The target was dynein light chain from Lotharella, with this sequence: MSDAKRPEAKKPEAKKDQNLVVIKVCKMAENMADIAVKTMIEGLEQSNDLHQAADYVKKKFEADKFVDEASGEKISTKGVWHCCIGRKFGAFVTFAEGNYIQFYYRQLCVIIWKSS

The starting antibody Fv, numbered sequentially along each chain, was: VH: QVQLVQSGGEVKKPGASVKVSCKASGYTSPNNVMSWVRQAPGQGLEWMGWIDLNSGDTNYEQKFQGRVTMTTDTSTGTAYMELRSLTSDDTAVYYCARATKLYFEDTLVLTMRVWGQGTTVTVSS VL: DIQLTQSPDSLAVSLGERATINCKSSQSLLNSNGETYSLAWYQQKPGQPPKLLIYWASYRASGVPDRFSGSGSGTDFTLTISSLQAEDVAVYYCQQSFGGPVTFGGGTKVDIK

In silico complex, binder last:
């Protein structure tokens, strides 16, 4: 069994990916995490500033209209949501169980969560 | 609900090339990749590579490096996989599968949540 | 490259009984969060493309029946079908994306006894 691999081979040997999303904390299902990332990127593509991008994310989640791409089942995002986007900040929040994600996109830290 | 629709089956002679198309219906994300996976008759699944649907960046499995080219047409939402210098060992069903590139810190997670119906390629003399 | 070894190659299980499928990785698949694994399970019914069942080793995909569950840690993973149904006749594959190229296990064929 040839299982002695160097630790540095954890990441794929891919081209430099400037649009890489790195999840720091995920307290939500994979389909909701995927939507959170997609929605944040949409907000940044449509907006001139970070406050408007965060507003976009909050409003999309509160509209509660997401569906799972594979199954077509509804992904519930009912409730009051919040979004924080910035380069250097500290934050500690209380969230409804299963409704929190923190990730990086480029140099931005993004936190999306639902009030408990 | 996203569906992936692939081009029809093909019969090829050794030495030829085949190009399979895969079109997504429905919403696509800027962070999506299309993986290509093949399955020889009676055999398991073999990953061939992926293409980033926005950037066009590719990552090929070493076995196929030099023989495979994956491309995308963002205007139509269509991904393509071309395999050259075919031999009888390339007879298989070829699948496209959509995944999101997600990293947990430095660990990649690729989960293939939507699969095309498959394209049968038969290579015979 | 990370190798995935599935066992058994095939099994026959009576309707309503438990089916257990194993997948062993040549190295740990633990994500950097220290909690989840870069391992997925797929079902492939005859004449159909694969379908995702389980992601992150133990999380059930949307629309997948409760009788399917994934477990395991480190290098040893298990797919369990708690009460086999006729529609569960299929080949099951594990898949990793932790490092290097994406790889699949060899598959486990599940039949009704």
């Amino acid at each position: 069994m040839s299982d002695a691999k160097r630790p540095e081979a954890k990441k794929p040997e891919a081209k430099k990916d400037q649009n890489l999303v790195v999840i720091k904390v995920c307290k939500m299902a994979e389909n909701m995490a995927d939507i959170a990332v997609k929605t944040m990127i949409e907000g940044l593509e449509q907006s001139n500033d970070l406050h408007q991008a965060a507003d976009y994310v909050k409003k999309k989640f509160e509209a509660d209209k997401f569906v799972d791409e594979a199954s077509g089942e509804k992904i519930s995002t009912k409730g009051v949501w919040h979004c924080c986007i910035g380069r250097k900040f500290g934050a500690f929040v209380t969230f409804a169980e299963g409704n929190y994600i923190q990730f990086y996109y480029r140099q931005l830290c993004v936190i999306i969560w639902k009030s408990s | 609900q996203v569906q992936l629709v692939q081009s029809g089956g093909e019969v090829k002679k050794p030495g030829a090339s085949v190009k399979v198309s895969c079109k997504a219906s429905g919403y696509t994300s800027p962070n999506n990749v299309m993986s290509w996976v093949r399955q020889a008759p009676g055999q398991g699944l073999e990953w061939m590579g992926w293409i980033d649907l926005n950037s066009g960046d590719t990552n090929y499995e070493q076995k196929f490096q030099g023989r495979v080219t994956m491309t995308t047409d963002t205007s139509t939402g269509t991904a393509y996989m071309e395999l050259r210098s075919l031999t009888s060992d390339d007879t298989a069903v070829y699948y496209c599968a959509r995944a999101t590139k997600l990293y947990f810190e430095d660990t990649l997670v690729l989960t293939m949540r939507v699969w095309g119906q498959g394209t049968t390629v038969t290579v015979s003399s | 490259d990370i190798q995935l070894t599935q066992s058994p190659d095939s099994l026959a299980v009576s309707l309503g009984e438990r089916a257990t499928i194993n997948c062993k990785s040549s190295q740990s698949l633990l994500n950097s969060n220290g909690e989840t694994y870069s391992l997925a399970w797929y079902q492939q019914k005859p004449g159909q493309p694969p379908k995702l069942l389980i992601y992150w080793a133990s999380y059930r995909a949307s629309g997948v029946p409760d009788r399917f569950s994934g477990s395991g840690s480190g290098t040893d993973f298990t797919l369990t079908i708690s009460s086999l149904q006729a529609e569960d006749v299929a080949v099951y594959y594990c898949q990793q994306s932790f490092g290097g190229p994406v790889t699949f296990g060899g598959g486990t064929k599940v039949d009704i006894k």

All structures and changes in binding described here were computed, not measured.

## Design 1: Three separate loops

The antibody received heavy-chain Thr58→Ser + Phe104→Tyr and light-chain Ser62→Leu. Thr58 had no stable contact, Phe104 rested against target Ile23, and Ser62 lay against target Asp68 while hydrogen-bonding to Ser71 and Glu73.

Predicted binding was much weaker than for the starting design, which remained the running best. No reliable binding geometry emerged. Leucine cannot make serine's side-chain hydrogen bonds, a plausible cost, but no mutation could be singled out.

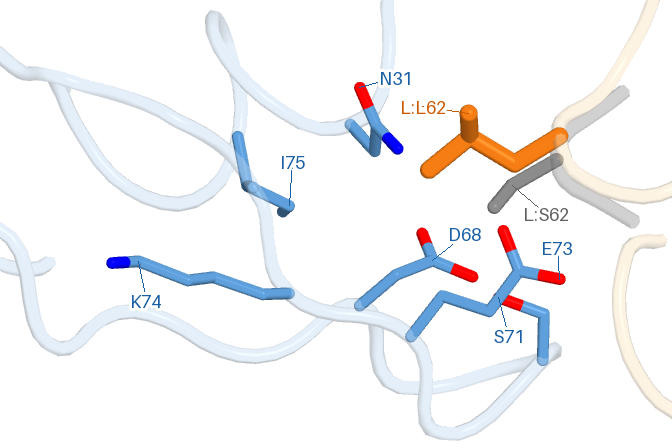
Light-chain Ser62→Leu is shown with the old side chain gray, the new one orange, and target residues, including Asp68, Ser71 and Glu73, blue. In every panel, a dashed line is a polar contact in that particular model; some don't hold up in repeat predictions, and the text doesn't count them.

## Design 2: Heavy-chain 52 and 103

Next came heavy-chain Asp52→Asn + Tyr103→Arg. Asp52 had no lasting contact, while Tyr103 touched target Leu20 and Val22 and shared a backbone hydrogen bond with Ile23.

Predicted binding became stronger, making this the running best. The antibody shifted, Arg103 kept only the backbone bond, and Asn52 remained unengaged. Heavy-chain Asn31 reached target Val37 and light-chain Trp56 hydrogen-bonded to target Glu30, while heavy-chain Glu105 lost its packing against target Lys24. Both mutations made the antibody more positive, which may have suited the site's many acidic residues.

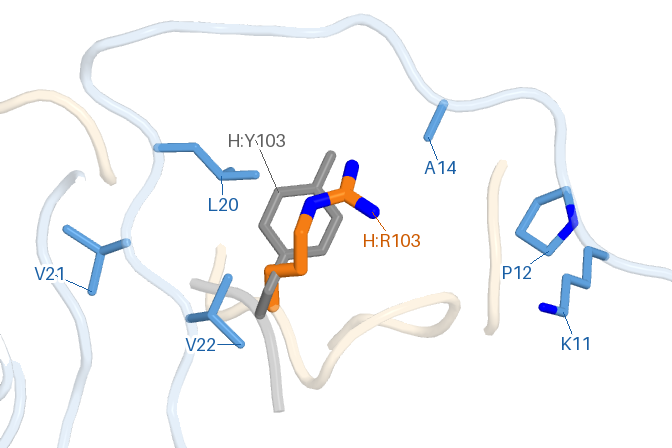
Heavy-chain Tyr103→Arg is shown near target Leu20, Val21 and Val22.

## Design 3: Light-chain 56 and 62

Light-chain Trp56→Gln + Ser62→Phe altered two interface residues. Trp56 had covered target Cys26 and Glu30, hydrogen-bonding to the latter, and Ser62 had bonded to target Ser71 and Glu73.

The result was far weaker predicted binding. In a shifted pose, Gln56 kept the hydrogen bond without the packing, whereas Phe62 touched serine's partners without bonding to them. Light-chain Tyr55 also lost its bond to the backbone of target Glu30. Losing either the broad ring or the small hydroxyl could have been responsible.

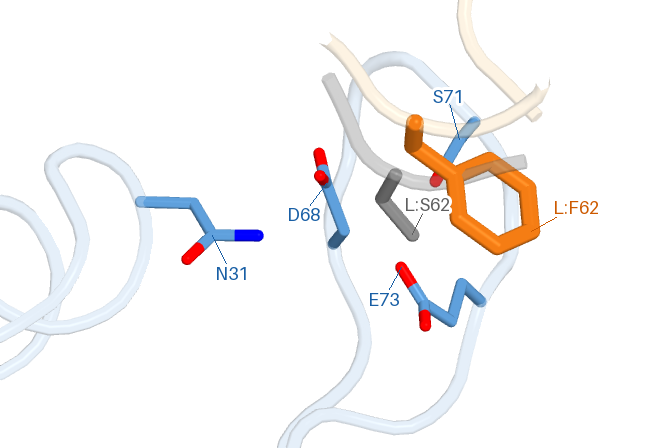
Light-chain Ser62→Phe appears beside target Asp68, Ser71 and Glu73.

## Design 4: Heavy-chain 98 and 104

This design carried heavy-chain Arg98→Gly + Phe104→Tyr. Arg98 had formed a salt bridge with target Glu69, and Phe104 had leaned on target Ile23.

Binding was predicted to be much weaker. Tyr104 preserved its contact, but Gly98 held none, and as the antibody moved, heavy-chain Tyr27, Ser29 and Asn31 lost their contacts with the target helix at Val37 and Lys38. Glycine removed a charge pair and may also have loosened the base of the third heavy-chain loop, CDR-H3.

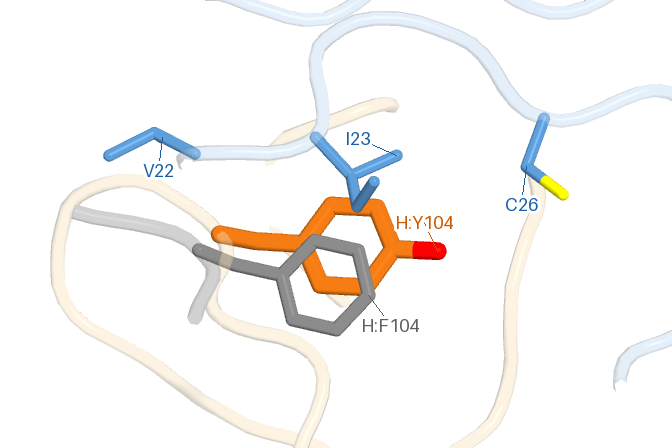
Heavy-chain Phe104→Tyr is drawn with target Val22, Ile23 and Cys26.

## Design 5: Heavy-chain 102, light-chain 33 and 55

Heavy-chain Leu102→Val accompanied light-chain Asn33→Lys + Tyr55→Asp. Leu102 had contacted target Ile23, Asn33 had grazed target Lys24, and Tyr55 had lain against target Glu30 while bonding to its backbone.

Predicted binding came out far weaker, with no dependable pose to inspect. Putting aspartate beside the target's glutamate could have caused repulsion, although the other mutations may have contributed.

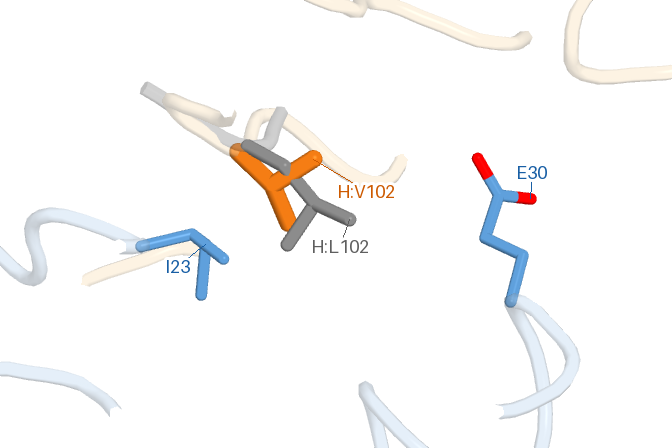
Heavy-chain Leu102→Val is overlaid on the earlier design's pose beside target Ile23 and Glu30.

## Design 6: Heavy-chain 29, 32 and 105

The mutations were heavy-chain Ser29→Lys + Asn32→Tyr + Glu105→Leu. Ser29 had touched target Lys38, Asn32 had brushed target Asp34 and Lys38, and Glu105 had formed a salt bridge with target Lys24.

Together they made predicted binding much weaker. In the altered pose, Tyr32 packed against and hydrogen-bonded to target Asp34 and Glu69, but Lys29 found no partner and Leu105 only skimmed target Val22 and Ile23. The lost salt bridge, or a positive charge near target Lys38, may have outweighed the new bonds.

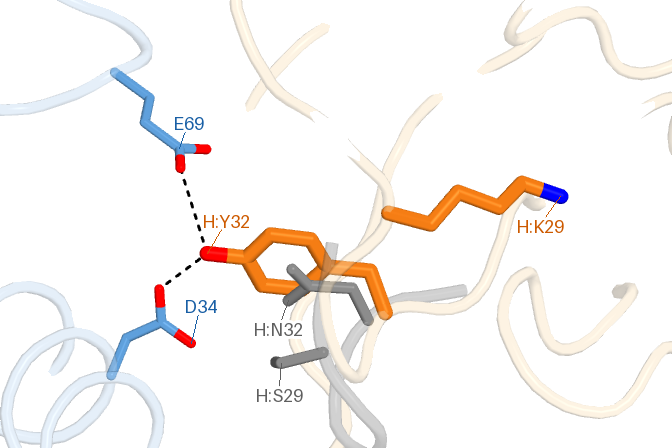
Heavy-chain Ser29→Lys + Asn32→Tyr is shown with target Asp34 and Glu69, the old antibody overlaid on the new pose.

## Design 7: Heavy-chain 104

Heavy-chain Phe104→Tyr now appeared alone, adding a hydroxyl to the ring that touched target Ile23.

Predicted binding was essentially unchanged, and the running best stood. Tyrosine kept that contact, although a shift removed others, including the bridge from heavy-chain Glu105 to target Lys24. That bridge therefore looked dispensable here, and the tolerance of tyrosine pointed to Arg98→Gly as the likelier problem in design 4.

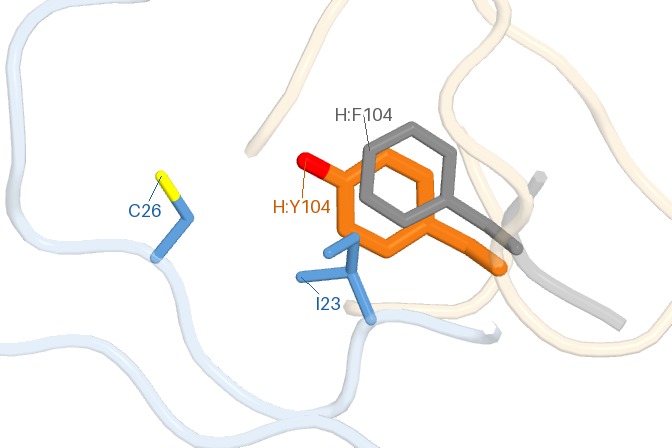
Heavy-chain Phe104→Tyr appears next to target Ile23 and Cys26.

## Design 8: Heavy-chain 102

Heavy-chain Leu102→Lys placed a charge where leucine had nestled against target Ile23.

Weaker predicted binding followed. Lysine still touched target Ile23, reached Glu30, and formed salt bridges with Glu30 and Asp34. However, heavy-chain Ser29 and Asn31 lost their helix contacts, and light-chain Trp56 lost its hydrogen bond. Stripping water from a charged group is costly, and the new bridges perhaps failed to repay that cost.

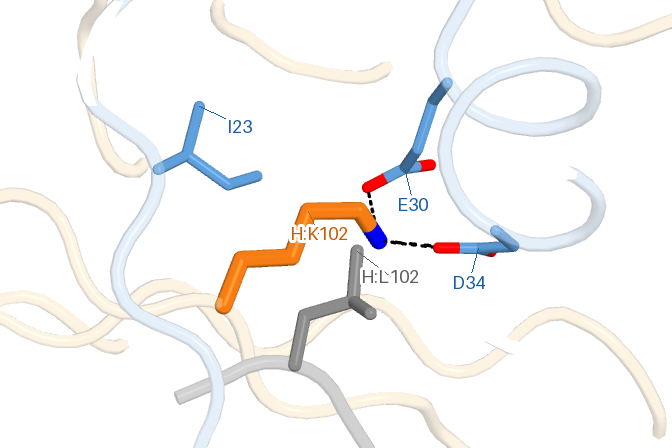
Heavy-chain Leu102→Lys is shown among target Ile23, Glu30 and Asp34.

## Design 9: Heavy-chain 27 and light-chain 99

Heavy-chain Tyr27→Trp was paired with light-chain Gly99→Met. Tyr27 had rested on target Lys38, while Gly99 had scarcely reached target Pro12.

The pair weakened predicted binding. Trp27 touched both target Lys38 and Glu69, but heavy-chain Val2 lost its backbone bond to that glutamate, and Met99 made no stable contact. The larger ring may have disturbed its neighbor's bond, though its effect was not isolated.

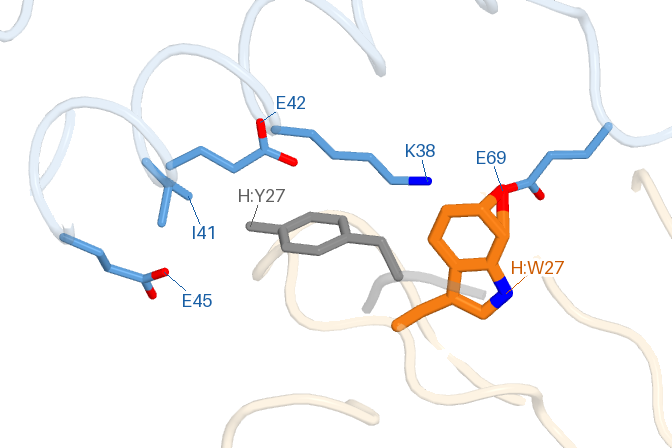
Heavy-chain Tyr27→Trp is drawn near target Lys38, Ile41 and Glu69.

## Design 10: Heavy-chain 58

Heavy-chain Thr58→Ser removed a methyl group from a residue that only grazed target Lys15.

Predicted binding stayed about level, and the mutation was not kept. Serine merely brushed target Lys16, as suited a peripheral position. Two of design 1's mutations had now appeared neutral alone, albeit in a later background, leaving light-chain Ser62→Leu the main suspect there.

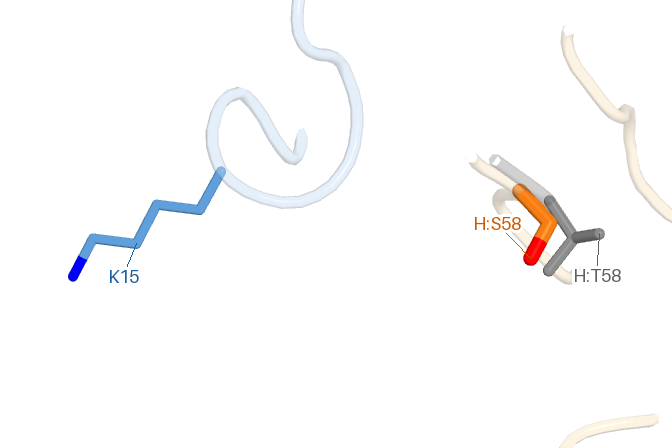
Heavy-chain Thr58→Ser appears with target Lys15.

## Design 11: Heavy-chain 103 and light-chain 99

Heavy-chain Arg103→Tyr restored the original residue, alongside light-chain Gly99→Asn. Arg103 had shared a backbone bond with target Ile23, and Gly99 had made glancing contact with target Pro12.

There was no clear change in predicted binding, so the running best retained arginine. Tyr103 kept the backbone bond and regained target Leu20 and Val22, while Asn99 stayed unengaged. The backbone bond probably mattered more than the choice of side chain, hinting that Asp52→Asn had contributed in design 2.

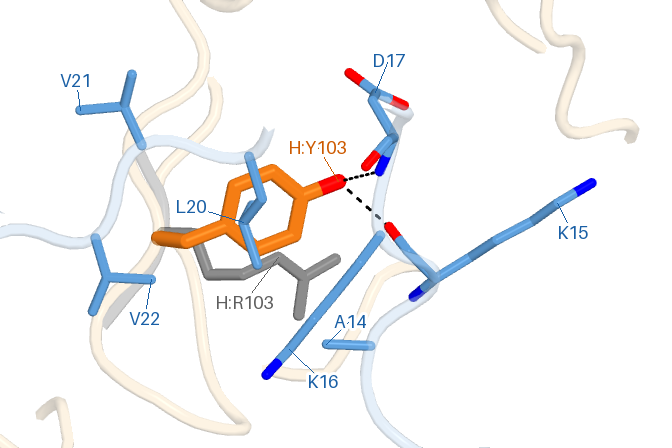
Heavy-chain Arg103→Tyr is shown with target Asp17, Leu20 and Val22.

## Design 12: Heavy-chain 31

Heavy-chain Asn31→Leu exchanged a polar side chain touching target Val37 for a nonpolar one of similar size.

Predicted binding was stronger, and this became the running best. Leucine contacted both Val37 on the target's helix and Val21 on its strand. It probably suited these two hydrophobic residues because it could cover them without burying a polar amide.

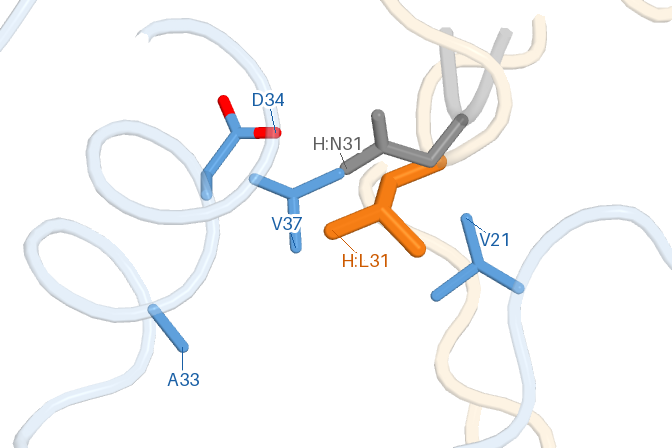
Heavy-chain Asn31→Leu is drawn beside target Val21, Ala33, Asp34 and Val37.

## Design 13: Heavy-chain 53, 100 and 102

This design combined heavy-chain Leu53→Pro + Thr100→Leu + Leu102→Met. Leu53 had no persistent contact, Thr100 by then lay against target Glu30, and Leu102 touched target Ile23.

The combination strengthened predicted binding, and all three mutations entered the running best. Leu100 spanned target Glu30 and Asp34, Met102 reached target Ile23, Glu30 and Ala33, and Pro53 remained unengaged. Heavy-chain Tyr27 gained a hydrogen bond to target Asp34 and packing against Asp34 and Glu69, while heavy-chain Ser29 left target Lys38. Longer uncharged side chains plausibly filled the space between strand and helix more closely, though an indirect effect of proline remained possible.

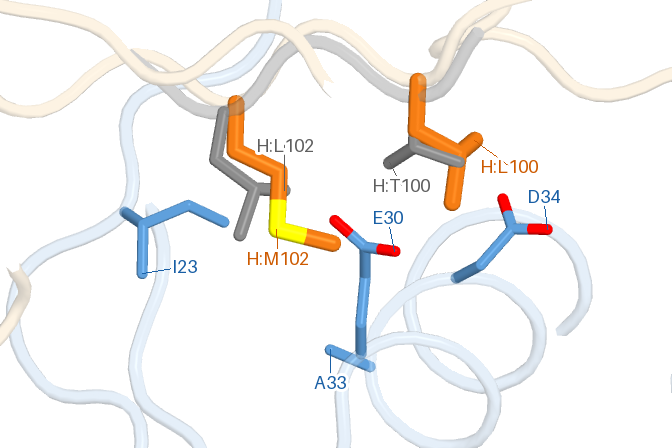
Heavy-chain Thr100→Leu + Leu102→Met appears with target Ile23, Glu30, Ala33 and Asp34.

## Design 14: Heavy-chain 101, 102 and 104

Heavy-chain Lys101→Asn + Met102→His + Phe104→Val changed the middle of CDR-H3. Lys101 had formed a salt bridge with target Asp17, Met102 had touched target Ile23, Glu30 and Ala33, and Phe104 had covered target Ile23.

Predicted binding turned much weaker. The pose moved, Asn101 lost the bridge, His102 no longer reached target Ala33, and Val104 hardly met target Ile23. Heavy-chain Tyr27 and Thr28 also lost hydrogen bonds to the helix. Lost charge pairing and thinner hydrophobic packing may both have mattered.

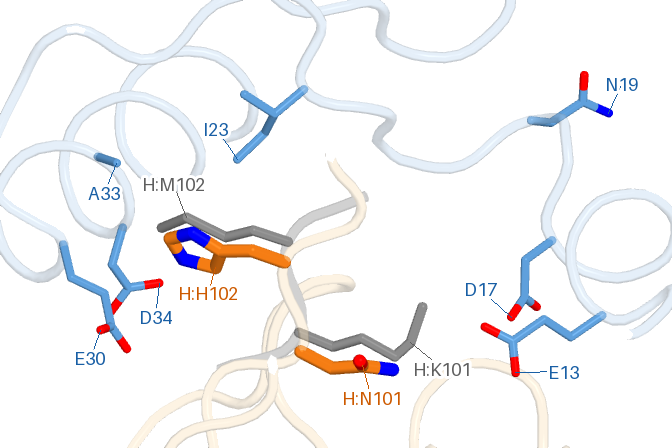
Heavy-chain Lys101→Asn + Met102→His is shown near target Asp17, Ile23, Glu30 and Ala33.

## Design 15: Heavy-chain 111

Heavy-chain Thr111→Pro replaced a residue that both touched and hydrogen-bonded to target Glu30.

This single mutation left predicted binding far weaker. Proline made only marginal contact with that glutamate, and although heavy-chain Arg113 now packed against it, heavy-chain Tyr27 lost its packing against target Asp34. Proline has neither a hydroxyl nor a backbone NH and restricts loop shape, so the lost bond and added strain were both plausible causes.

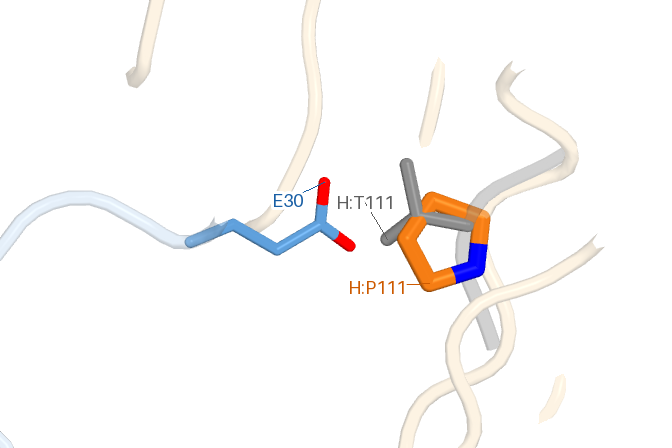
Heavy-chain Thr111→Pro is drawn beside target Glu30.

## What the predictions favored

Design 13 was the overall best, with a confidently modelled interface and far stronger predicted binding than the start. It carried heavy-chain Asn31→Leu + Asp52→Asn + Leu53→Pro + Thr100→Leu + Leu102→Met + Tyr103→Arg, with the antibody's light chain unchanged.

Its sequence was: VH: QVQLVQSGGEVKKPGASVKVSCKASGYTSPLNVMSWVRQAPGQGLEWMGWINPNSGDTNYEQKFQGRVTMTTDTSTGTAYMELRSLTSDDTAVYYCARALKMRFEDTLVLTMRVWGQGTTVTVSS VL: DIQLTQSPDSLAVSLGERATINCKSSQSLLNSNGETYSLAWYQQKPGQPPKLLIYWASYRASGVPDRFSGSGSGTDFTLTISSLQAEDVAVYYCQQSFGGPVTFGGGTKVDIK

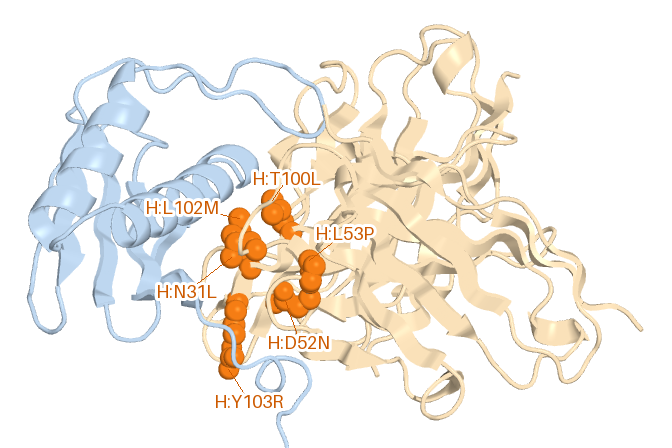
The final complex is shown with the target pale blue, the antibody pale orange, and side chains differing from the start as orange spheres.

The predictions favored nonpolar side chains where the target's strand met its helix, around Val21, Ile23, Ala33 and Val37. Heavy-chain Leu31 had the clearest support, while Leu100 and Met102 were favored as part of a group. Either phenylalanine or tyrosine served at heavy-chain 104, and either arginine or tyrosine preserved the backbone bond at 103.

Around that patch, they favored keeping partners for the target's acidic residues: heavy-chain Thr111 and probably light-chain Tyr55 and Trp56 at target Glu30, heavy-chain Arg98 at target Glu69, heavy-chain Lys101 at target Asp17, and the small, polar light-chain Ser62 near target Glu73. Of these, only Thr111 was tested alone.

They disfavored lysine at heavy-chain 102 and proline at 111 and, less certainly, glycine at heavy-chain 98 and bulky hydrophobic residues at light-chain 62. New salt bridges or hydrogen bonds did not ensure stronger predicted binding when established contacts were lost in exchange.